# Reshaping a minibinder against Chlamydiota dephospho-CoA kinase

The binder covered a largely helical surface of dephospho-CoA kinase from Chlamydiota, where a hydrophobic patch lay among lysine and arginine side chains. Every structure and binding outcome here came from a model, and none was measured.

Target sequence: MLRLKKVAVTGGISSGKSLICQYFSEFGAYVIDADKIVHQLLNPDTEIGQKVVALLGERILDKQTISRSRVAKLVFLNPRLLKSLENLLHPLVYEEINRIYKKVAHEKNPPPLFVAEVPLLFESGGEAYFDQTIAVVSIQEKCWERYRASTGNEREDFNRRTACQLPQHVKAEKADIVIHNEGSIESLKKQTKTIYESLRQCT

Starting binder sequence: SLVDHMRSLHDSGRVEEGRERFNRIMNLLPQYMGDPTFEAAFDKNEEDRRLFRNMREFMDMPPEEQEAFLERLEAEQ

Computed backbone of the complex, before any changes:
């Protein structure tokens, strides 16, 4: 019953990851967004928030919330605490993805494919949690154009965020499958369909 | 302080180690803390915004400019 393939889709800033995942969903895949899972983890009255406070101390609290700036400052000054925070948080996202996967895989009519959108897949060491990995890559100038259109932010902000991630060519080298988002929307959907058919659960 | 730490990284030849750590923090906090941008978290506190901007500038500037930059920040402490 665990023949359902668990697939990760990653890629650089504005490479087209979300559009690819939307196409997978339209074809019948069960799709989740790793970023939406994380939003529920960092509240001081949750188990995970309490573990973060226990790890870093109450000094990170500001008016009953976890202060992001206090966390950032503390772990920058203390590399061992940064590693400890990474070791605490990175697995939790993948454990939750796996919990959802198992629930979906054991349904009476499981979907043909399970897909997670994971922007920082390789940066967080999450590739081992998946059966197949897909990197979406696109010409950097097109990624910038999409980023500006969707966010209105400056080129410097795009460059900074891109610089914090692995280069697209490294993501492509590490992934099992590479999608080049360099043509028409129609061409991209066709590429995605071909990959979907190769990965979906067969009868 | 952050300025003292940046001085220590510079004097010991470990600025690249600091840059790697900064990038790991930038990858970790927005994704796992529900913050849409790292800058959004720092906009509420002008002192923190200034300090982290100084960190980013220091790590991105040419090495030959780093000493003068640190001296300026140290004079402001």
């Amino acid at each position: 019953m665990l023949r359902l393939k668990k697939v990760a889709v990653t890629g650089g800033i504005s490479s087209g990851k979300s559009l690819i995942c939307q196409y997978f969903s339209e074809f019948g895949a069960y799709v989740i967004d790793a970023d939406k899972i994380v939003h529920q983890l960092l509240n001081p009255d949750t188990e995970i928030g309490q573990k973060v406070v226990a790890l870093l101390g109450e000094r990170i609290l500001d008016k009953q919330t976890i202060s992001r700036s206090r966390v950032a400052k503390l772990v920058f000054l203390n590399p061992r605490l940064l590693k400890s925070l990474e070791n605490l948080l990175h697995p939790l996202v993948y454990e939750e993805i796996n919990r959802i996967y198992k629930k979906v895989a054991h349904e009476k009519n499981p979907p043909p494919l399970f897909v997670a959108e994971v922007p920082l897949l390789f940066e967080s060491g999450g590739e081992a949690y998946f059966d197949q990995t897909i990197a979406v890559v696109s010409i950097q100038e097109k990624c910038w154009e999409r980023y500006r259109a969707s966010t209105g932010n400056e080129r410097e902000d795009f460059n900074r965020r891109t610089a914090c991630q692995l280069p697209q060519h490294v993501k492509a080298e590490k992934a099992d499958i590479v999608i080049h988002n360099e043509g028409s929307i129609e061409s991209l959907k066709k590429q995605t369909k071909t990959i979907y058919e190769s990965l979906r659960q067969c009868t | 302080s952050l300025v003292d730490h940046m001085r220590s990284l510079h004097d010991s030849g470990r600025v690249e180690e600091g840059r790697e750590r900064f990038n790991r923090i930038m990858n970790l906090l927005p994704q796992y803390m529900g913050d849409p941008t790292f800058e959004a978290a720092f906009d509420k506190n002008e002192e923190d915004r200034r300090l982290f901007r100084n960190m980013r500038e220091f790590m991105d500037m040419p090495p030959e400019e780093q000493e003068a930059f640190l001296e300026r920040l140290e004079a402001e402490q």

The 77-residue binder began with Ile25 nestled against the target's Ala72, Val75, Phe76 and Leu82, and Leu28 against the target's Leu85, Glu86 and Leu89. Binder Arg21 hydrogen-bonded to the backbone of target Phe76, and binder Arg24 formed a salt bridge with target Glu86. A script chose changes to the binder, and each variant was built on and compared with the incumbent, the best design so far.

## The central loops and their flanking helices

Variant 1, Met33Glu with Phe42Trp, outperformed the starting design in silico. Met33 had rested against the target's Leu42, Arg68 and Val71, whereas Glu33 found no lasting partner, and Trp42 only grazed the target's Ser69, which Phe42 had leaned on. However, the binder shifted, bringing its Asp43 against target Ser67 and into hydrogen bonds with the backbone of target Arg68 and Ser69. That new anchor may have outweighed the losses, which included binder Tyr32's contact with target Leu89. Both changes were carried forward.

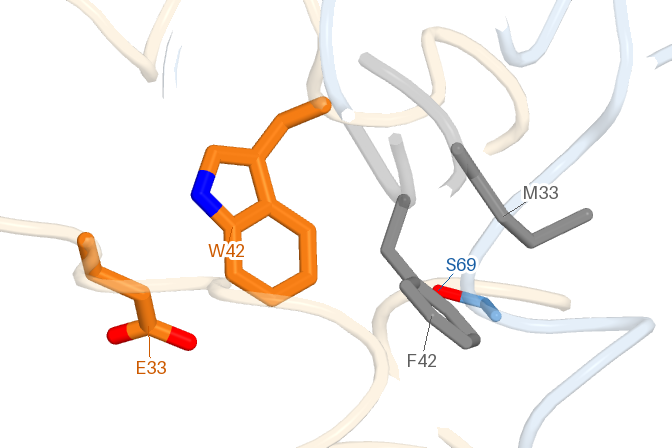
Met33Glu and Phe42Trp near target Ser69, with the old binder laid onto the new pose, old side chains in gray, new ones in orange and target residues in blue. Each close-up shows one of several predicted models, with close polar atoms joined by dashes; some don't hold up in repeat predictions, and the text doesn't count them.

Variant 2 introduced Asn23Ser and Leu29Glu, a pair computed to be unfavorable. Ser23 still met the target's Cys164. Position 29 traded a hydrophobic contact with target Val71 for a salt bridge with target Arg68, and binder Leu28 lost target Leu89. An exposed ion pair may have been poor compensation for that nonpolar packing.

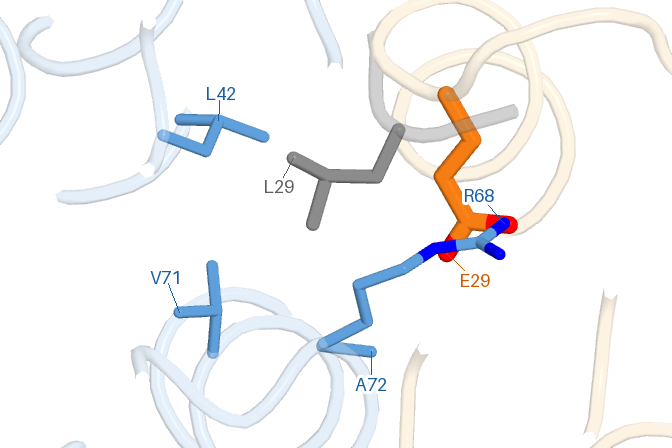
Leu29Glu beside target Leu42, Arg68, Val71 and Ala72.

With Ala41Met and Arg56His, variant 3 was about as likely to bind as the incumbent, by the model. Met41, like the alanine, only brushed the target's His39 and Arg68. His56 replaced a like-charge approach to target Arg160 with a hydrogen bond, but this apparent relief brought no net gain, and neither change was kept.

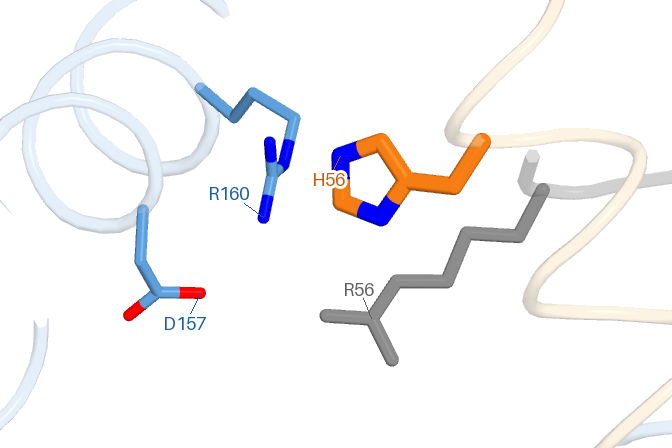
Arg56His near target Asp157 and Arg160.

Leu9Gln and Phe38Leu, in variant 4, were predicted to destabilize the complex. Leu9 had lain against the target's Phe76, which the polar glutamine hardly reached, and Leu38 lost the phenylalanine's contact with target His39. Either loss of packing could have been responsible.

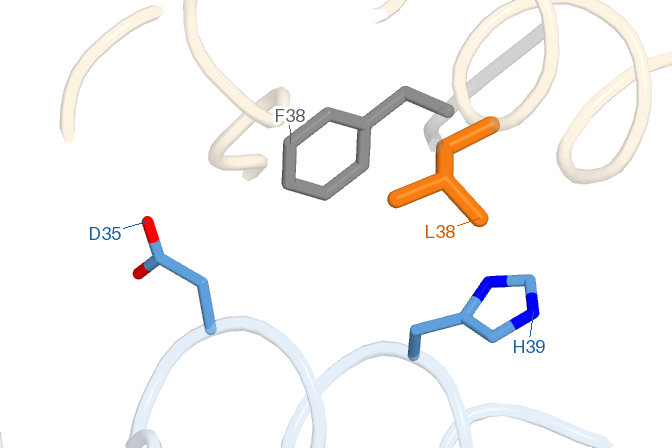
Phe38Leu near target Asp35 and His39.

## The basic helix around target Arg70 and Lys73

Variant 5, carrying Asn45Leu and Leu51Tyr, underperformed severely in silico. The model could not place it on the target with confidence. Asn45 had only skimmed the target's Asp62 and Arg70, and Leu51 the target's Lys73, so the old contacts did not explain the collapse.

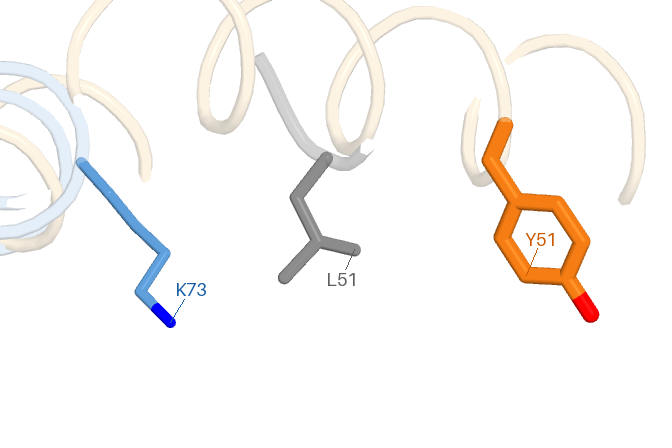
Leu51Tyr near target Lys73, with the variant laid onto the earlier design's pose.

Variant 6 combined Leu29Tyr, Gln31Arg, Tyr32His and Asp48Glu and was less likely to bind, by the model. Glu48 preserved the salt bridge to target Arg70, and His32 left target Arg161 for a hydrogen bond with target Asp33. Arg31, however, brought a positive charge close to that same Arg161. As in variant 2, replacing Leu29 came with the loss of target Val71 and of binder Leu28's hold on target Leu89, suggesting that leucine helped seat this stretch.

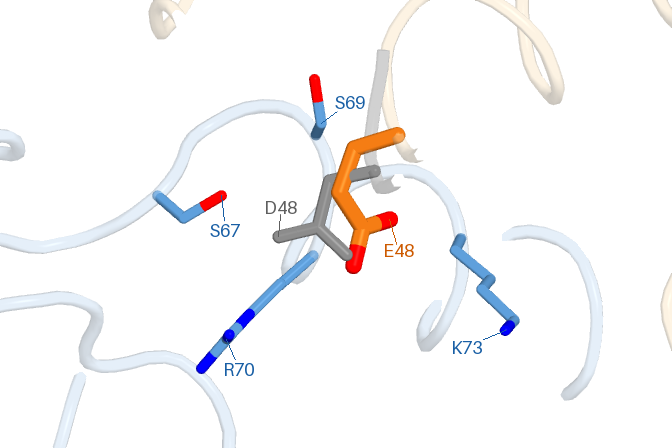
Asp48Glu among target Ser67, Ser69, Arg70 and Lys73.

Asn23Thr, Thr37Ile, Asp48Asn and Met55Arg made up variant 7, which was computed to be highly unfavorable. No reliable pose emerged. Asp48 had paired with target Arg70, and Met55 had covered target Ala72 and Phe76. Removing an acid and putting arginine at a hydrophobic contact plausibly clashed with this basic helix, though the four changes could not be separated.

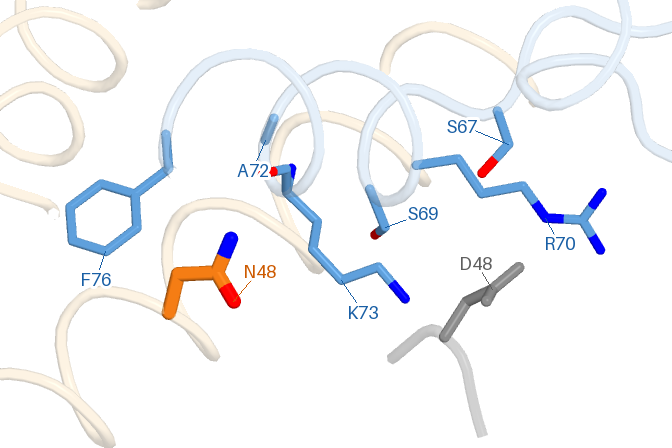
Asp48Asn with target Ser67, Ser69, Arg70, Ala72, Lys73 and Phe76, the variant laid onto the earlier design's pose.

Variant 8, with Arg21Gln, Phe22Met, Gln31Ala and Asp48Asn, underperformed in silico. Gln21 still touched the target's Phe76 but lost the hydrogen bond to its backbone and the contacts with target Pro79 and Leu82. Asn48 exchanged the salt bridge to target Arg70 for hydrogen bonds to target Ser67 and Ser69. Met22 settled closer to Phe76, while Ala31 gave up only a faint contact. The loss of two charged anchors seemed the likeliest cost.

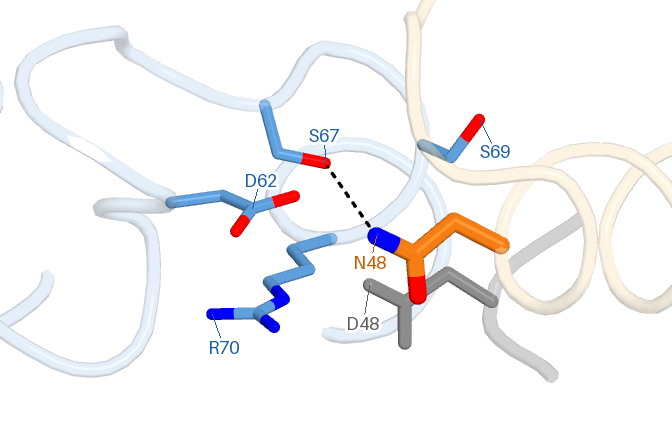
Asp48Asn among target Asp62, Ser67, Ser69 and Arg70.

## Target Phe76 and the Arg160 flank

Variant 9 brought His5Tyr, Arg19Gln, Asn23Ala and Leu51Asp, together predicted to stabilize the complex. Tyr5 kept the histidine's contacts with target Phe76 and Leu77. Gln19 lay against target Arg160, where Arg19 had had no stable partner, and Ala23 reached target Arg161 as well as Cys164. Asp51 turned a marginal contact with target Lys73 into a salt bridge, and the backbone of binder Met59 gained a hydrogen bond to Arg160. Shedding a positive charge and adding a negative one probably suited this basic surface, though no change was tested alone. All four entered the new incumbent.

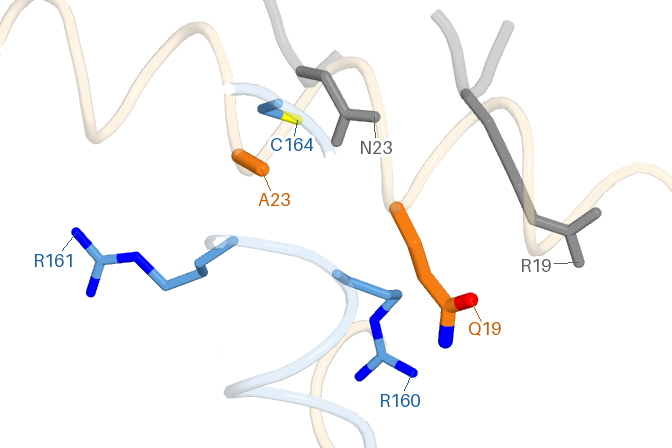
Asn23Ala and Arg19Gln facing target Arg160, Arg161 and Cys164.

Leu2Ala, Tyr5Gln, Asn27Asp and Tyr32Gln left variant 10 far less likely to bind, by the model. Positions 2 and 5 both let go of target Phe76, and binder Met55 lost target Ala72. Asp27 left target Leu120 for a salt bridge with target Arg161, while Gln32 gave up only a slight touch. The new ion pair apparently could not make up for uncovering the hydrophobic patch.

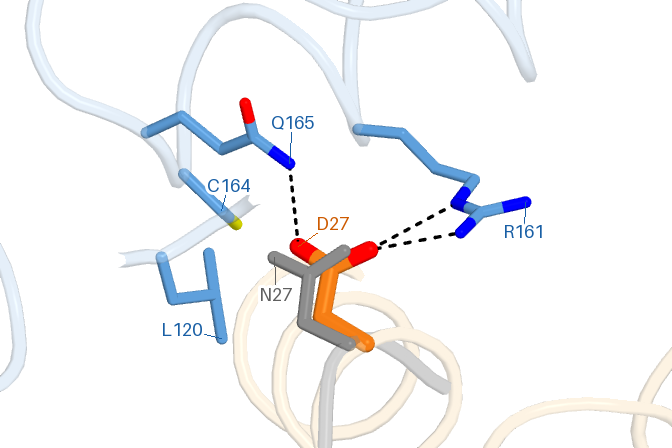
Asn27Asp among target Leu120, Arg161, Cys164 and Gln165.

## The loops facing target Asp35 and Ser69

Variant 11 comprised Leu9Phe, Tyr32Arg, Trp42Glu and Phe52Ser, and it was computed to be unfavorable. Phe9 gained contact with target Phe76, and Arg32 formed salt bridges with target Asp33 and Asp35, albeit close to the target's positive Lys36. Glu42 abandoned the tryptophan's contacts with target Arg68 and Ser69, and both Ser52 and the unchanged binder Met55 were parted from target Ala72. Losing two aromatic side chains along that helix probably outweighed the gains.

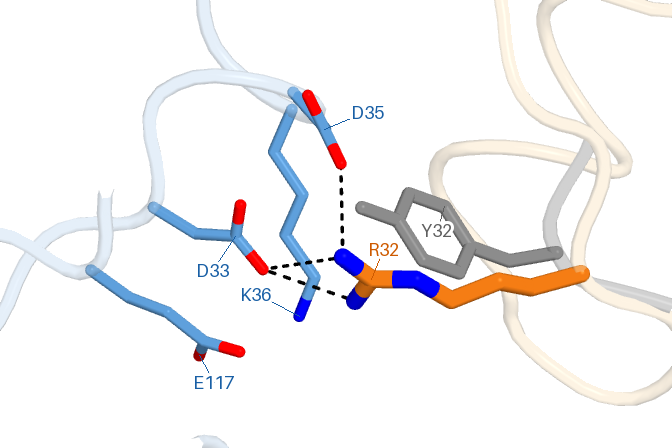
Tyr32Arg near target Asp33, Asp35, Lys36 and Glu117.

Variant 12, Pro30Arg with Trp42Leu, was predicted to destabilize the complex. Pro30 had sat against target Asp35, with a backbone hydrogen bond to target His39. Arg30 kept neither and only grazed target Arg161. Leu42 retained target Arg68 but not Ser69. Proline's rigidity and tryptophan's broad ring may each have helped hold the loops in place.

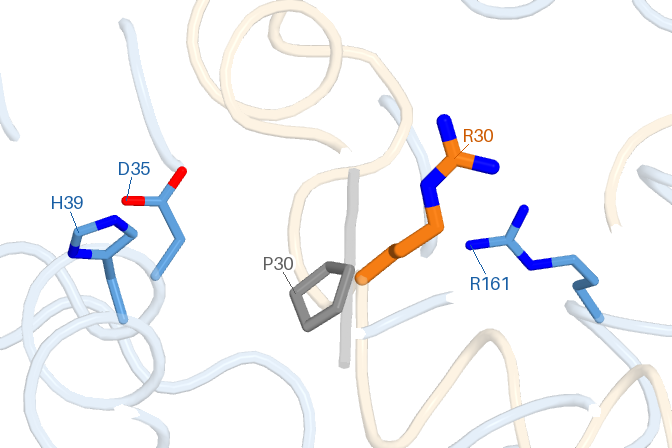
Pro30Arg with target Asp35, His39 and Arg161.

Gln19Met, Phe22Ile, Asp43Gln and Met59Ile gave variant 13, which underperformed the incumbent in silico. Met19 stayed against target Arg160, and both isoleucines against target Phe76, although position 59 lost its backbone hydrogen bond to Arg160. The sharpest difference was at position 43, where glutamine dropped all of the aspartate's hydrogen bonds to target Ser67, Arg68 and Ser69. A short carboxylate is well suited to capping the start of a helix, which may have been its role here.

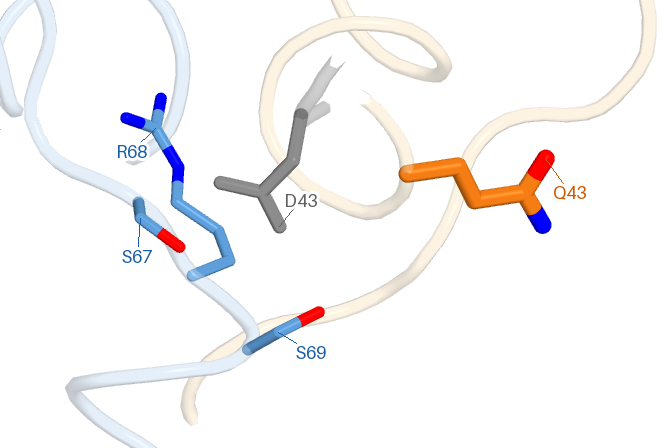
Asp43Gln beside target Ser67, Arg68 and Ser69.

## Polar contacts around the hydrophobic patch

Variant 14 contained Arg24Tyr, Tyr32His, Asp48Thr and Asp51Trp and was predicted to destabilize the complex greatly. Tyr24 reduced the salt bridge with target Glu86 to a hydrogen bond, Thr48 lost the bridge to target Arg70, and Trp51 lost the one to target Lys73. His32 had no persistent partner. Although Trp51 spread over target Ser69, Ala72 and Lys73, binder Phe52 and Met55 came away from Ala72. The added bulk seemed to displace existing packing while the ion pairs disappeared.

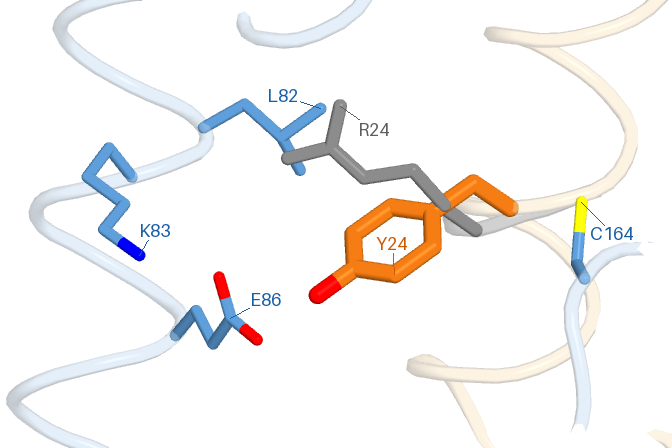
Arg24Tyr among target Leu82, Lys83, Glu86 and Cys164.

By the model, Asn27Leu and Pro30Ala made variant 15 less likely to bind. Leu27 kept target Leu120 and added target Glu123, but Ala30 lost the proline's contacts with target Asp35 and His39. The binder shifted, and its Gln19, Ala23 and Met59 lost their links to target Arg160 or Arg161. As in variant 12, removing the proline may have loosened the loop.

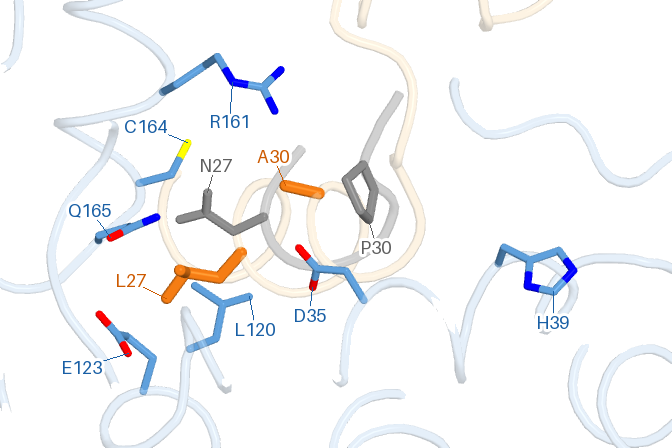
Asn27Leu and Pro30Ala with target Asp35, His39, Leu120, Glu123, Arg161, Cys164 and Gln165.

Variant 16 paired Tyr5Ser with Asp48Glu and underperformed by a wide margin in silico. Ser5 lost target Phe76 and scarcely reached Leu77. Glu48 bridged to both target Arg70 and Lys73, yet binder Arg21 lost target Leu82 and binder Met55 lost target Ala72. The echo of variant 10 pointed to the missing ring at position 5, although a cost from the longer acid could not be excluded.

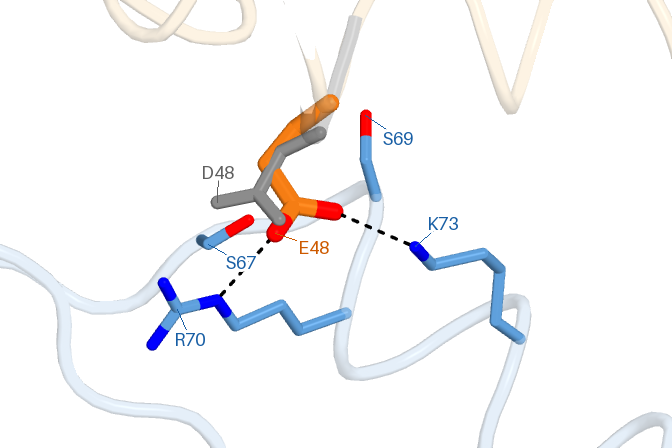
Asp48Glu beside target Ser67, Ser69, Arg70 and Lys73.

Leu9Phe, Glu20Leu, Phe38Trp and Asp51Ala, in variant 17, were computed to be unfavorable. Phe9 met target Phe76 and Leu20 met target Arg160, but Trp38 lost target His39 and Ala51 lost the salt bridge to target Lys73. Together with variant 4, this suggested that phenylalanine fitted position 38 better than a smaller or larger side chain, though neither variant isolated it.

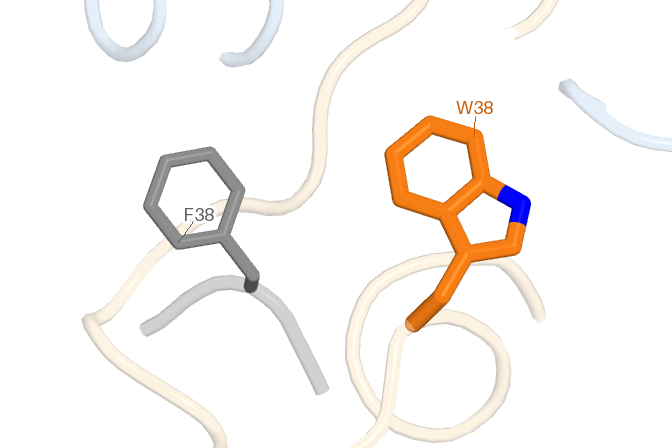
Phe38Trp, with the old binder laid onto the new pose and no target residue close enough to be drawn.

## What this surface wanted from a binder

Variant 9 was the best design overall. It carried Met33Glu, Phe42Trp, His5Tyr, Arg19Gln, Asn23Ala and Leu51Asp, outperformed the starting design in silico and had a confidently predicted interface.

Final binder sequence: SLVDYMRSLHDSGRVEEGQERFARIMNLLPQYEGDPTFEAAWDKNEEDRRDFRNMREFMDMPPEEQEAFLERLEAEQ

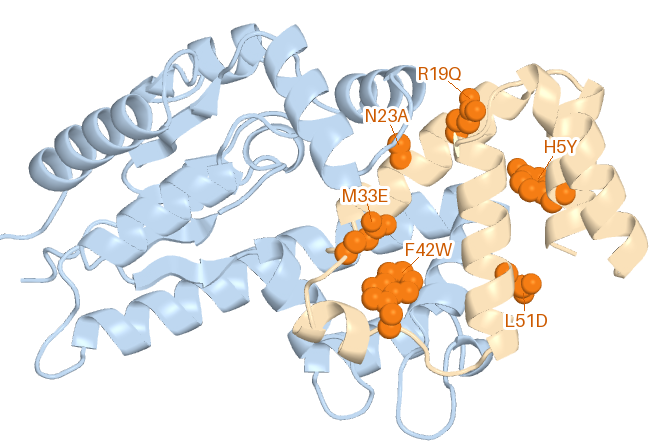
The whole final complex, with the target in pale blue, the binder in pale orange and the side chains that differ from the start as orange spheres.

The predictions favored broad nonpolar cover of the target's Ala72, Phe76 and Leu77, supplied by binder Leu2, Tyr5, Phe22, Ile25, Phe52, Met55 and Met59, with a ring at position 5. Binder Leu28 and Leu29 extended that cover to target Leu89 and Val71. Binder Pro30 and Phe38 were preferred beside target His39, and binder Trp42 beside target Arg68 and Ser69.

Around this core, the model favored aspartates at binder positions 43, 48 and 51, facing the target's Ser67–Ser69 segment, Arg70 and Lys73 respectively. It also favored arginines at binder positions 21 and 24, for the backbone of target Phe76 and for target Glu86, and neutral residues at binder positions 19 and 23, beside target Arg160 and Arg161.

Because changes always came in groups, these preferences remained inferences. The predictions argued against shrinking the side chains over target Phe76, loosening contact with target Ala72, replacing binder Pro30 or the anchoring aspartates, and giving up hydrophobic packing for a new salt bridge.